# Fitting a nanobody to a cysteine-rich CPCC domain protein

How does a binder cover hydrophobic side chains that lie among charged ones? This site on a bacterial cysteine-rich CPCC domain-containing protein poses that problem: its helices and an adjoining loop present isoleucine, leucine, phenylalanine and methionine alongside lysines and a glutamate. The binder is a 121-residue nanobody (VHH). All structures and binding changes here come from a computer model's assessment of predicted interfaces, not from measurement.

Target sequence: MKEHNCRVCGLDIEDKPWGEDEKCPTYEVCLCCGVEFGNEDYTIESTKEYRKQWIKKGCLWFNSKKKPENWNFEEQMLDIPVEYK

Starting nanobody: QVQLVESGGGMVQPGGSLRLSCAASGFTFRDYAMSWVRRAPGKGPEWVSVIAPGAGFTSYADSVEGRFTISRDNAKNTLYLQMNSLKPEDTALYYCARHAETPEEEIYAYWGQGTQVTVSS

A model of the two together, with the target as the first chain:
């Protein structure tokens, strides 16, 4: 299984956030939703809870300077790994 | 120049239903998350529901989940709240709120004037 996308928000991550075997998280912070890979996204339940809070706060980019000009929330959500939807 | 105008409030008996509307103007409506927030007499603001940009993701306060449904019509720049199985505890002034653009700002950048919902026998 290739996991190039944030489990919370679907952002395409250049480096695999959970490593080659999906067991070794990078502990980097997602530029979009702000999750720390290996922390709040460790389980399906914690991932969904973090997403709920992120949406409740307005779906804001953690680093707003990195937000693409034509960013589309619904299209990005399609890229959430299916197990974490 | 941002304007949010709520409507659809009124008096209903317990168990009744109401549908609130919020007409939005002065910004690109579909690009923002929108929330309903309510203020009961003598209380501070209580978040009720949020809808993400677009329309596919929603979340609700535990007290209203299963009874209220948030929705939006991005073509009409209108936010809705369908309220079913209303309880006296739902009595409040209901506000439409637009979320901020950045995480350093207050969570809600703009509010409407509110629409009163009263649930009473």
């Amino acid at each position: 299984m290739k996991e190039h996308n944030c489990r919370v928000c679907g952002l395409d991550i250049e480096d695999k956030p959970w490593g080659e075997d999906e067991k070794c998280p990078t502990y980097e912070v997602c530029l979009c939703c702000g999750v720390e890979f290996g922390n709040e996204d460790y389980t399906i339940e914690s991932t969904k809870e973090y997403r709920k809070q992120w949406i409740k706060k307005g779906c804001l980019w953690f680093n707003s300077k990195k937000k693409p000009e034509n960013w589309n929330f619904e299209e990005q959500m399609l890229d959430i790994p299916v197990e974490y939807k | 120049q941002v304007q949010l105008v709520e409507s659809g409030g009124g008096m209903v008996q317990p168990g009744g239903s109401l549908r609130l509307s919020c007409a939005a103007s002065g910004f690109t409506f579909r690009d923002y998350a929108m929330s309903w927030v309510r203020r009961a007499p003598g209380k501070g603001p209580e978040w009720v529901s949020v809808i993400a940009p677009g329309a596919g993701f929603t979340s609700y306060a535990d007290s209203v989940e299963g009874r209220f449904t948030i929705s939006r019509d991005n073509a009409k720049n209108t936010l809705y709240l369908q309220m079913n199985s209303l309880k006296p505890e739902d009595t409040a002034l209901y506000y439409c709120a637009r979320h901020a653009e950045t995480p350093e700002e207050e969570i809600y950048a703009y509010w409407g004037q509110g629409t009163q919902v009263t649930v009473s026998s």

Residues are numbered sequentially along each chain, not by an antibody scheme. At the start, the binder's CDR2 loop lies against target Ile55, Phe73 and their neighbours, while CDR3 meets target Lys57, Gly58 and Leu60. Each variant makes one replacement in the working design, meaning the best design so far, and is compared with it.

## T102K

Binder Thr102, in CDR3, grazes target Leu60 and Ser64. For predicted binding, is a lysine here an upgrade or a downgrade?

Neither; it is a sideways move, and threonine stays. Lys102 only brushes target Leu60, so its charge probably remains in water, adding little and costing little.

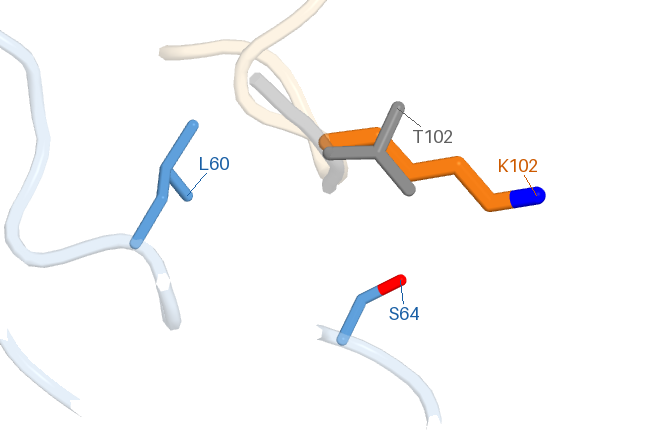
T102K beside target Leu60 and Ser64, with the old side chain in gray, the new one in orange and target residues in blue. The close-ups each come from a single predicted structure, whose polar contacts are dashed; the description keeps to bonds found in a majority of the models.

## F57Y

Binder Phe57, in CDR2, rests against target Ile55, Phe73 and Met77. Does adding a hydroxyl to its ring make a better or a worse predicted binder?

A better one, and F57Y enters the working design. Tyr57 covers the same hydrophobic residues. Its hydroxyl might suit the watery edge of the patch, but no new contact explains the gain.

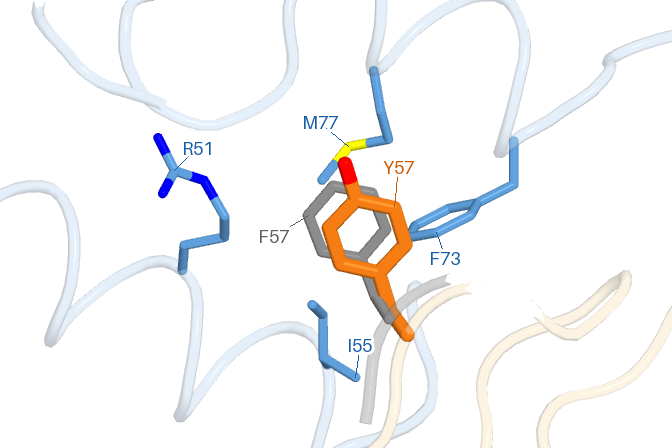
F57Y with target Arg51, Ile55, Phe73 and Met77.

## Y57S

Binder Tyr57 now lies on target Ile55, Phe73 and Met77. Could a small, polar serine give a tighter modelled hold?

No, the predicted hold is far looser, and tyrosine stays. The model finds no reliable placement for this variant. Serine keeps a hydroxyl but lacks the ring, which suggests that covering the nonpolar patch is what matters.

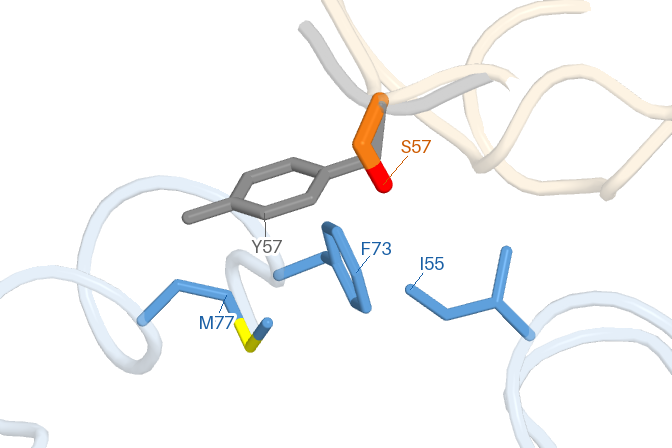
Y57S laid onto the earlier design's pose, with target Ile55, Phe73 and Met77.

## E105I

Binder Glu105, in CDR3, has no lasting contact with the target. Is a hydrophobic isoleucine an upgrade or a downgrade for computed binding?

A large downgrade, so glutamate remains. Ile105 finds no steady partner either, and binder Ile107 loses its contact with target Lys57. The glutamate may support the shape of CDR3, allowing its replacement to disturb a neighbour's packing.

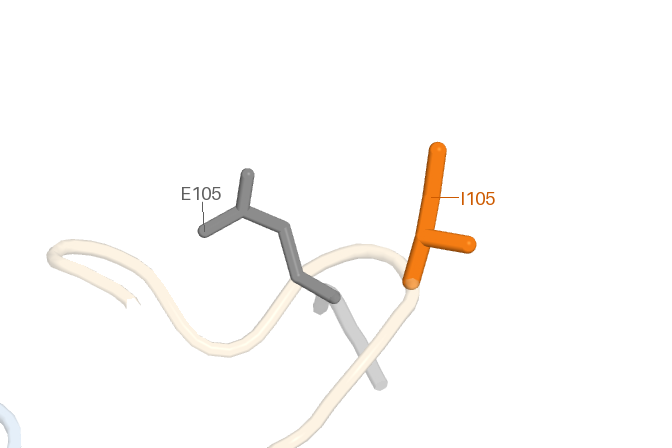
E105I, with no target residue close enough to be drawn.

## E101L

Binder Glu101, also in CDR3, just reaches target Leu60. Would leucine be expected to make a better or a worse binder?

A far worse one, and the working design is unchanged. Pairing leucine with leucine sounds reasonable, yet no dependable binding arrangement emerges. Perhaps the carboxylate helps organize the loop, though the contacts do not reveal the cause.

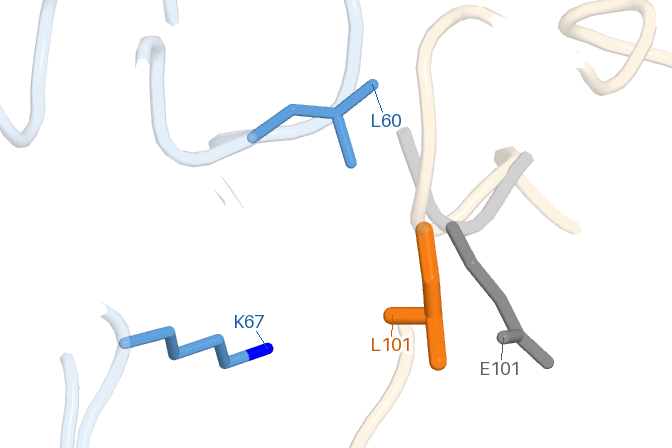
E101L superimposed on the earlier design's pose, with target Leu60 and Lys67.

## V50P

Binder Val50, in CDR2, sits against target Ile55 and Lys56. Could proline tighten the predicted hold?

No, it loosens it greatly, and valine is kept. The position of the nanobody becomes uncertain. Proline restricts the backbone and has no amide hydrogen to donate, so it may distort the strand leading into the CDR2 loop.

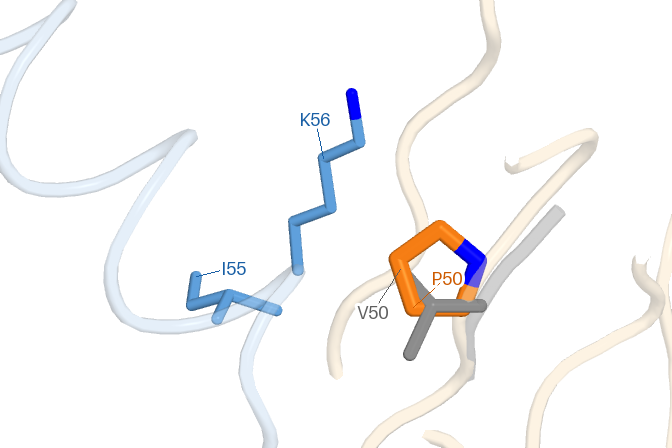
V50P with target Ile55 and Lys56.

## A52Y

The methyl group of binder Ala52, in CDR2, meets target Phe73. For modelled binding, is tyrosine an upgrade or a downgrade?

A steep downgrade, so alanine stays. The model cannot settle on a complex. Aromatic rings can pack well together, but where a methyl already reaches the target, there is probably no room for a ring.

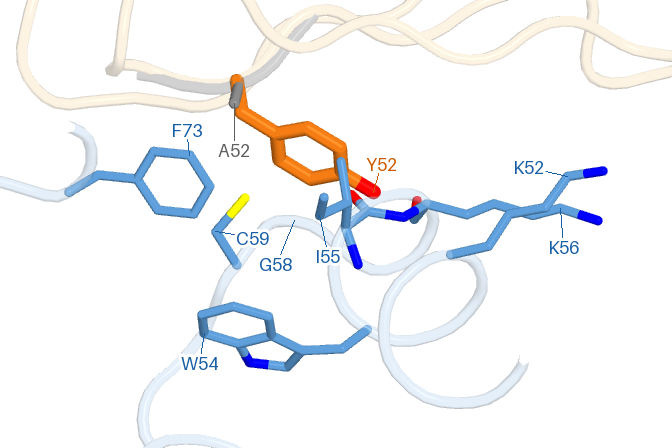
A52Y laid onto the earlier design's pose, with target Lys52, Trp54, Ile55, Lys56, Gly58, Cys59 and Phe73.

## A100I

Binder Ala100, in CDR3, lightly touches target Leu60. Does the bulkier isoleucine make a better or a worse predicted binder?

A much worse one, and alanine is retained. This variant has no trustworthy docked structure. Slight contact with the target need not mean free space, and a branched side chain may crowd the binder's own loop.

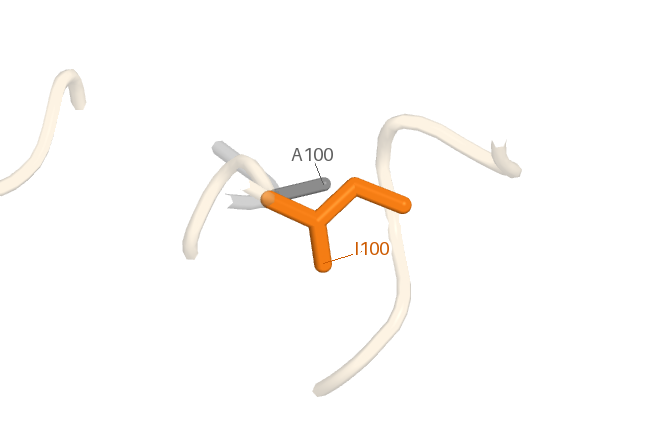
A100I, with no target residue near enough to show.

## V50Y

Binder Val50 contacts target Ile55 and Lys56 with a compact, branched side chain. Could the larger tyrosine give a tighter computed hold?

No, a far looser one, and valine again stays. No convincing bound arrangement appears. The ring probably crowds the target helix, and together with the proline result this suggests a need for both modest size and an ordinary backbone.

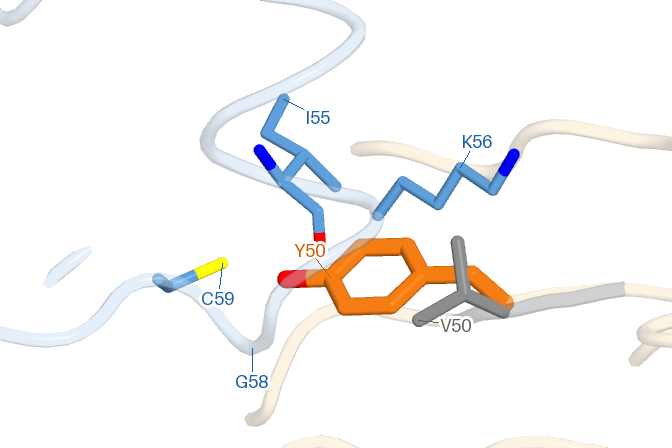
V50Y overlaid on the earlier design's pose, with target Ile55, Lys56, Gly58 and Cys59.

## T102F

Binder Thr102 skims target Leu60 and Ser64. Is an aromatic phenylalanine an upgrade or a downgrade for predicted binding?

Neither, and the working design keeps threonine. Phe102 does settle against target Ser64, but a small polar residue presumably offers a ring little hydrophobic surface. Since lysine is also tolerated, this looks like a permissive edge of the interface.

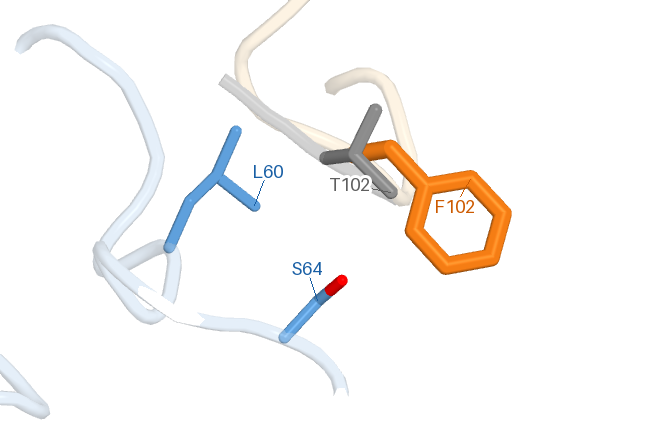
T102F with target Leu60 and Ser64.

## G56L

Binder Gly56, in CDR2, makes a backbone hydrogen bond to target Glu74. Should leucine here yield a better or a worse binder?

A better binder, the model predicts, and G56L joins F57Y in the working design. Leu56 preserves the hydrogen bond and lays its side chain against target Glu74. The gain plausibly comes from that added packing, since even glutamate has nonpolar methylene groups behind its charged tip.

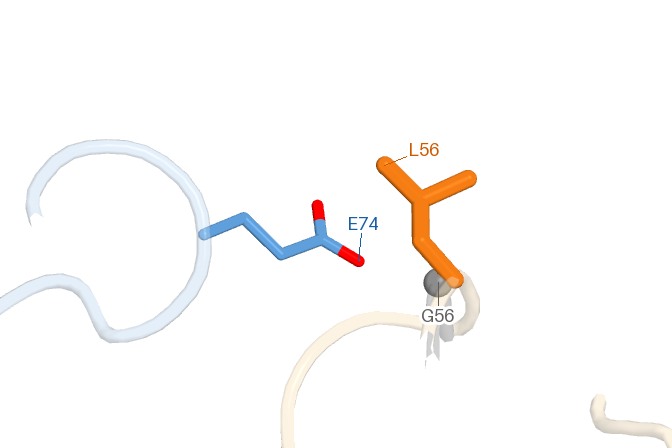
G56L with target Glu74.

## Y57V

Binder Tyr57 spans target Ile55, Phe73 and Met77. Could valine, hydrophobic but shorter, strengthen the modelled hold?

No, it weakens it sharply, so tyrosine remains. Val57 still meets target Ile55 and Phe73 but no longer reaches Met77, and packing between binder Thr102 and target Ser64 is also lost. Hydrophobicity alone seems insufficient without the reach and breadth of a ring.

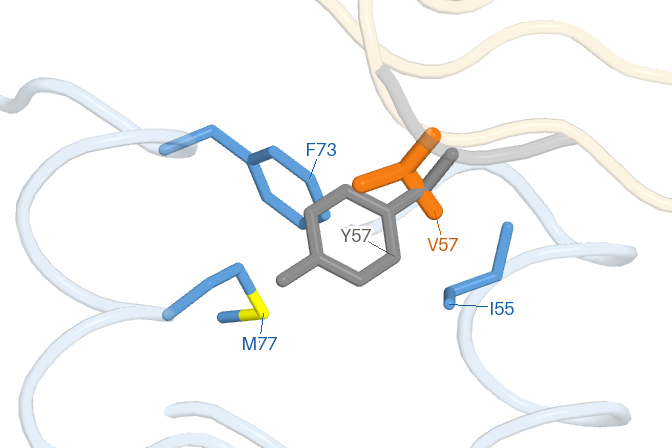
Y57V with target Ile55, Phe73 and Met77.

## S59I

Binder Ser59, in CDR2, makes only glancing contact with target Lys52. For computed binding, is isoleucine an upgrade or a downgrade?

An upgrade, and the working design becomes F57Y/G56L/S59I. Ile59 nestles against target Lys52 and Ile55, although binder Val50 gives up its contact with target Lys56. Covering isoleucine and the hydrocarbon stem of lysine likely extends the hydrophobic interface enough to outweigh that loss.

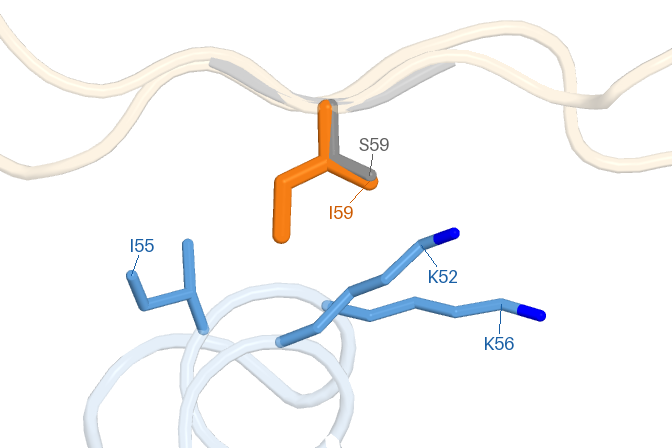
S59I with target Lys52, Ile55 and Lys56.

## P103A

Binder Pro103, in CDR3, leans on target Leu60. Does the smaller, more flexible alanine make a better or a worse predicted binder?

Neither; it stays comparable, and proline is kept. Ala103 scarcely reaches target Leu60, suggesting that neither this contact nor the rigidity of proline contributes much.

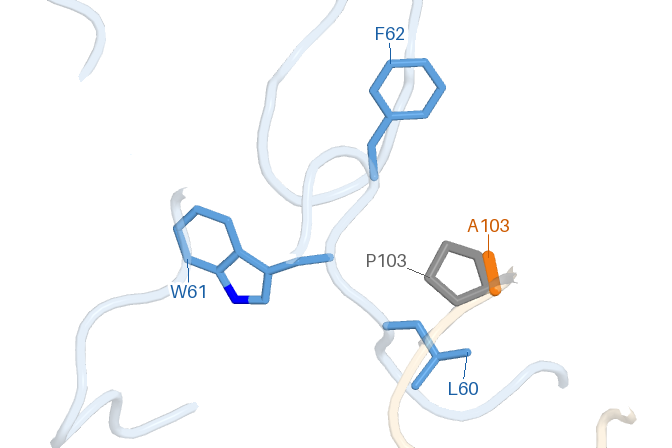
P103A with target Leu60, Trp61 and Phe62.

## A100D

Binder Ala100 lies just within reach of target Leu60. Could a negatively charged aspartate tighten the expected hold?

No, the predicted hold is much looser, and alanine stays. Asp100 makes the same faint contact, so the contacts do not explain the drop. Because isoleucine also fares badly, the position may simply lack room, with a partly buried charge as a possible extra cost.

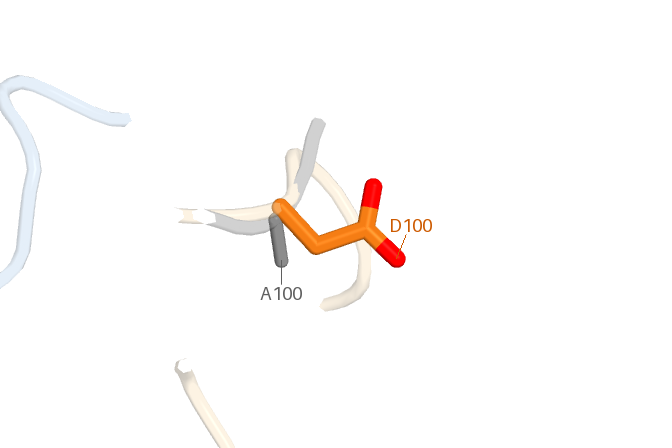
A100D, with no target residue within drawing distance.

## A33V

Binder Ala33, in CDR1, fits against target Gly58. Is the larger valine an upgrade or a downgrade for modelled binding?

A downgrade, so alanine is retained. Val33 touches target Cys59 as well as Gly58, and target Glu74 gains a backbone hydrogen bond from binder Gly54 and packing from binder Tyr57. However, binder Val50 parts from target Ile55, binder Pro53 parts from target Cys59, and binder Leu56 loses its hydrogen bond to target Glu74. The extra bulk appears to nudge CDR2 into a poorer fit.

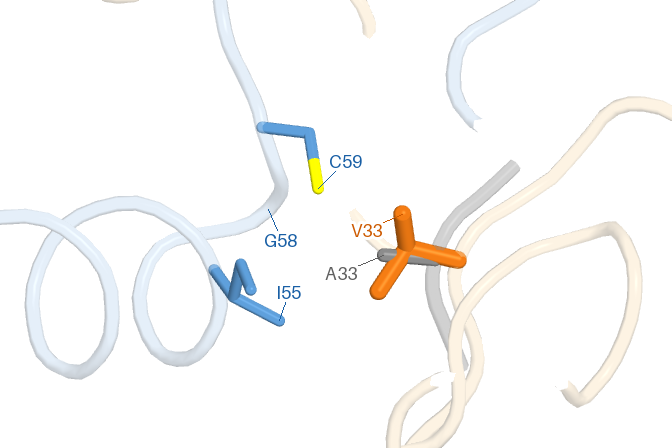
A33V with target Ile55, Gly58 and Cys59.

## Y57F

Binder Tyr57, now near the binder's Leu56 and Ile59, covers target Ile55, Phe73 and Met77. Could returning to phenylalanine give a tighter predicted hold?

No, the hold stays similar, and tyrosine remains. Phe57 keeps those contacts and adds target Glu74. The earlier advantage of tyrosine may therefore depend on its neighbours, with the aromatic ring being the consistent requirement.

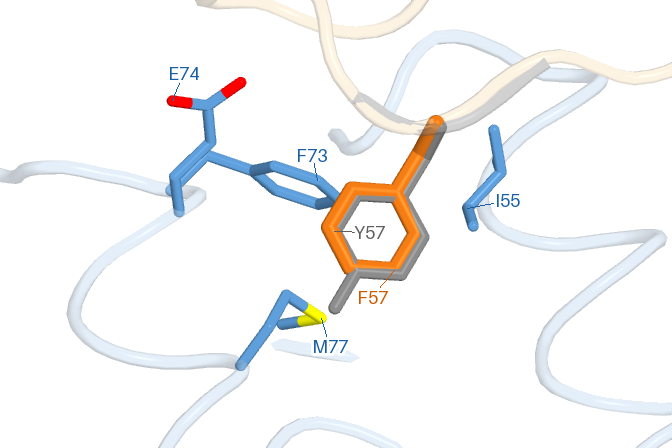
Y57F with target Ile55, Phe73, Glu74 and Met77.

## The resulting design

The best design overall is F57Y/G56L/S59I, which is predicted to bind far better than the starting nanobody and has a confidently modelled interface. All of its replacements lie in CDR2.

Final sequence: QVQLVESGGGMVQPGGSLRLSCAASGFTFRDYAMSWVRRAPGKGPEWVSVIAPGALYTIYADSVEGRFTISRDNAKNTLYLQMNSLKPEDTALYYCARHAETPEEEIYAYWGQGTQVTVSS

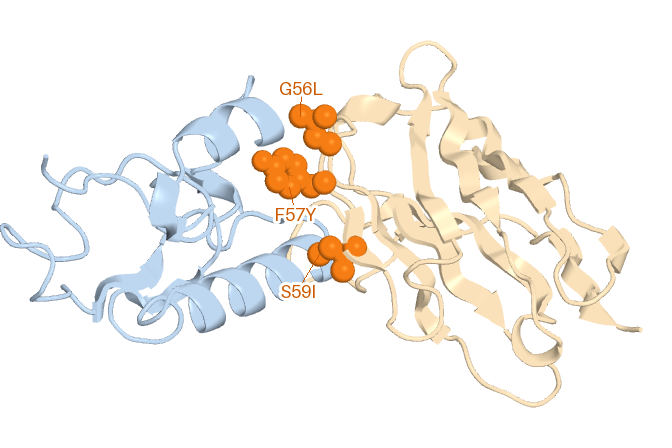
The whole final complex, with the target in pale blue, the binder in pale orange and the side chains that differ from the start as orange spheres.

## What does this target want from a binder?

The predictions favor a hydrophobic CDR2 surface centred on an aromatic ring, tyrosine or phenylalanine, at binder position 57, spanning target Ile55, Phe73 and Met77. They also favor aliphatic side chains beside it: binder Leu56 against target Glu74, and binder Ile59 against target Lys52 and Ile55. Charged target residues thus serve as packing surfaces, while the backbone at binder positions 55 and 56 supplies hydrogen bonds to target Glu74.

Around this centre, the model prefers the compact Ala33, Val50, Ala52 and Ala100 of the binder to every alternative tried. The modelled interface also includes binder Trp47 on target Lys56, binder Pro53 on target Cys59 and Phe73, and binder His99 and Ile107 on target Lys57, with the histidine hydrogen-bonding to its backbone. No variant replaces these residues, so their importance is untested. Binder positions 102 and 103 tolerate the changes tried without benefiting.

The predictions argue against shrinking the ring at binder position 57, enlarging the compact residues, placing proline at 50 or aspartate at 100, and swapping binder Glu101 or Glu105 for hydrophobic residues. They favor added nonpolar bulk where it appears to have room and extends the existing CDR2 contact patch.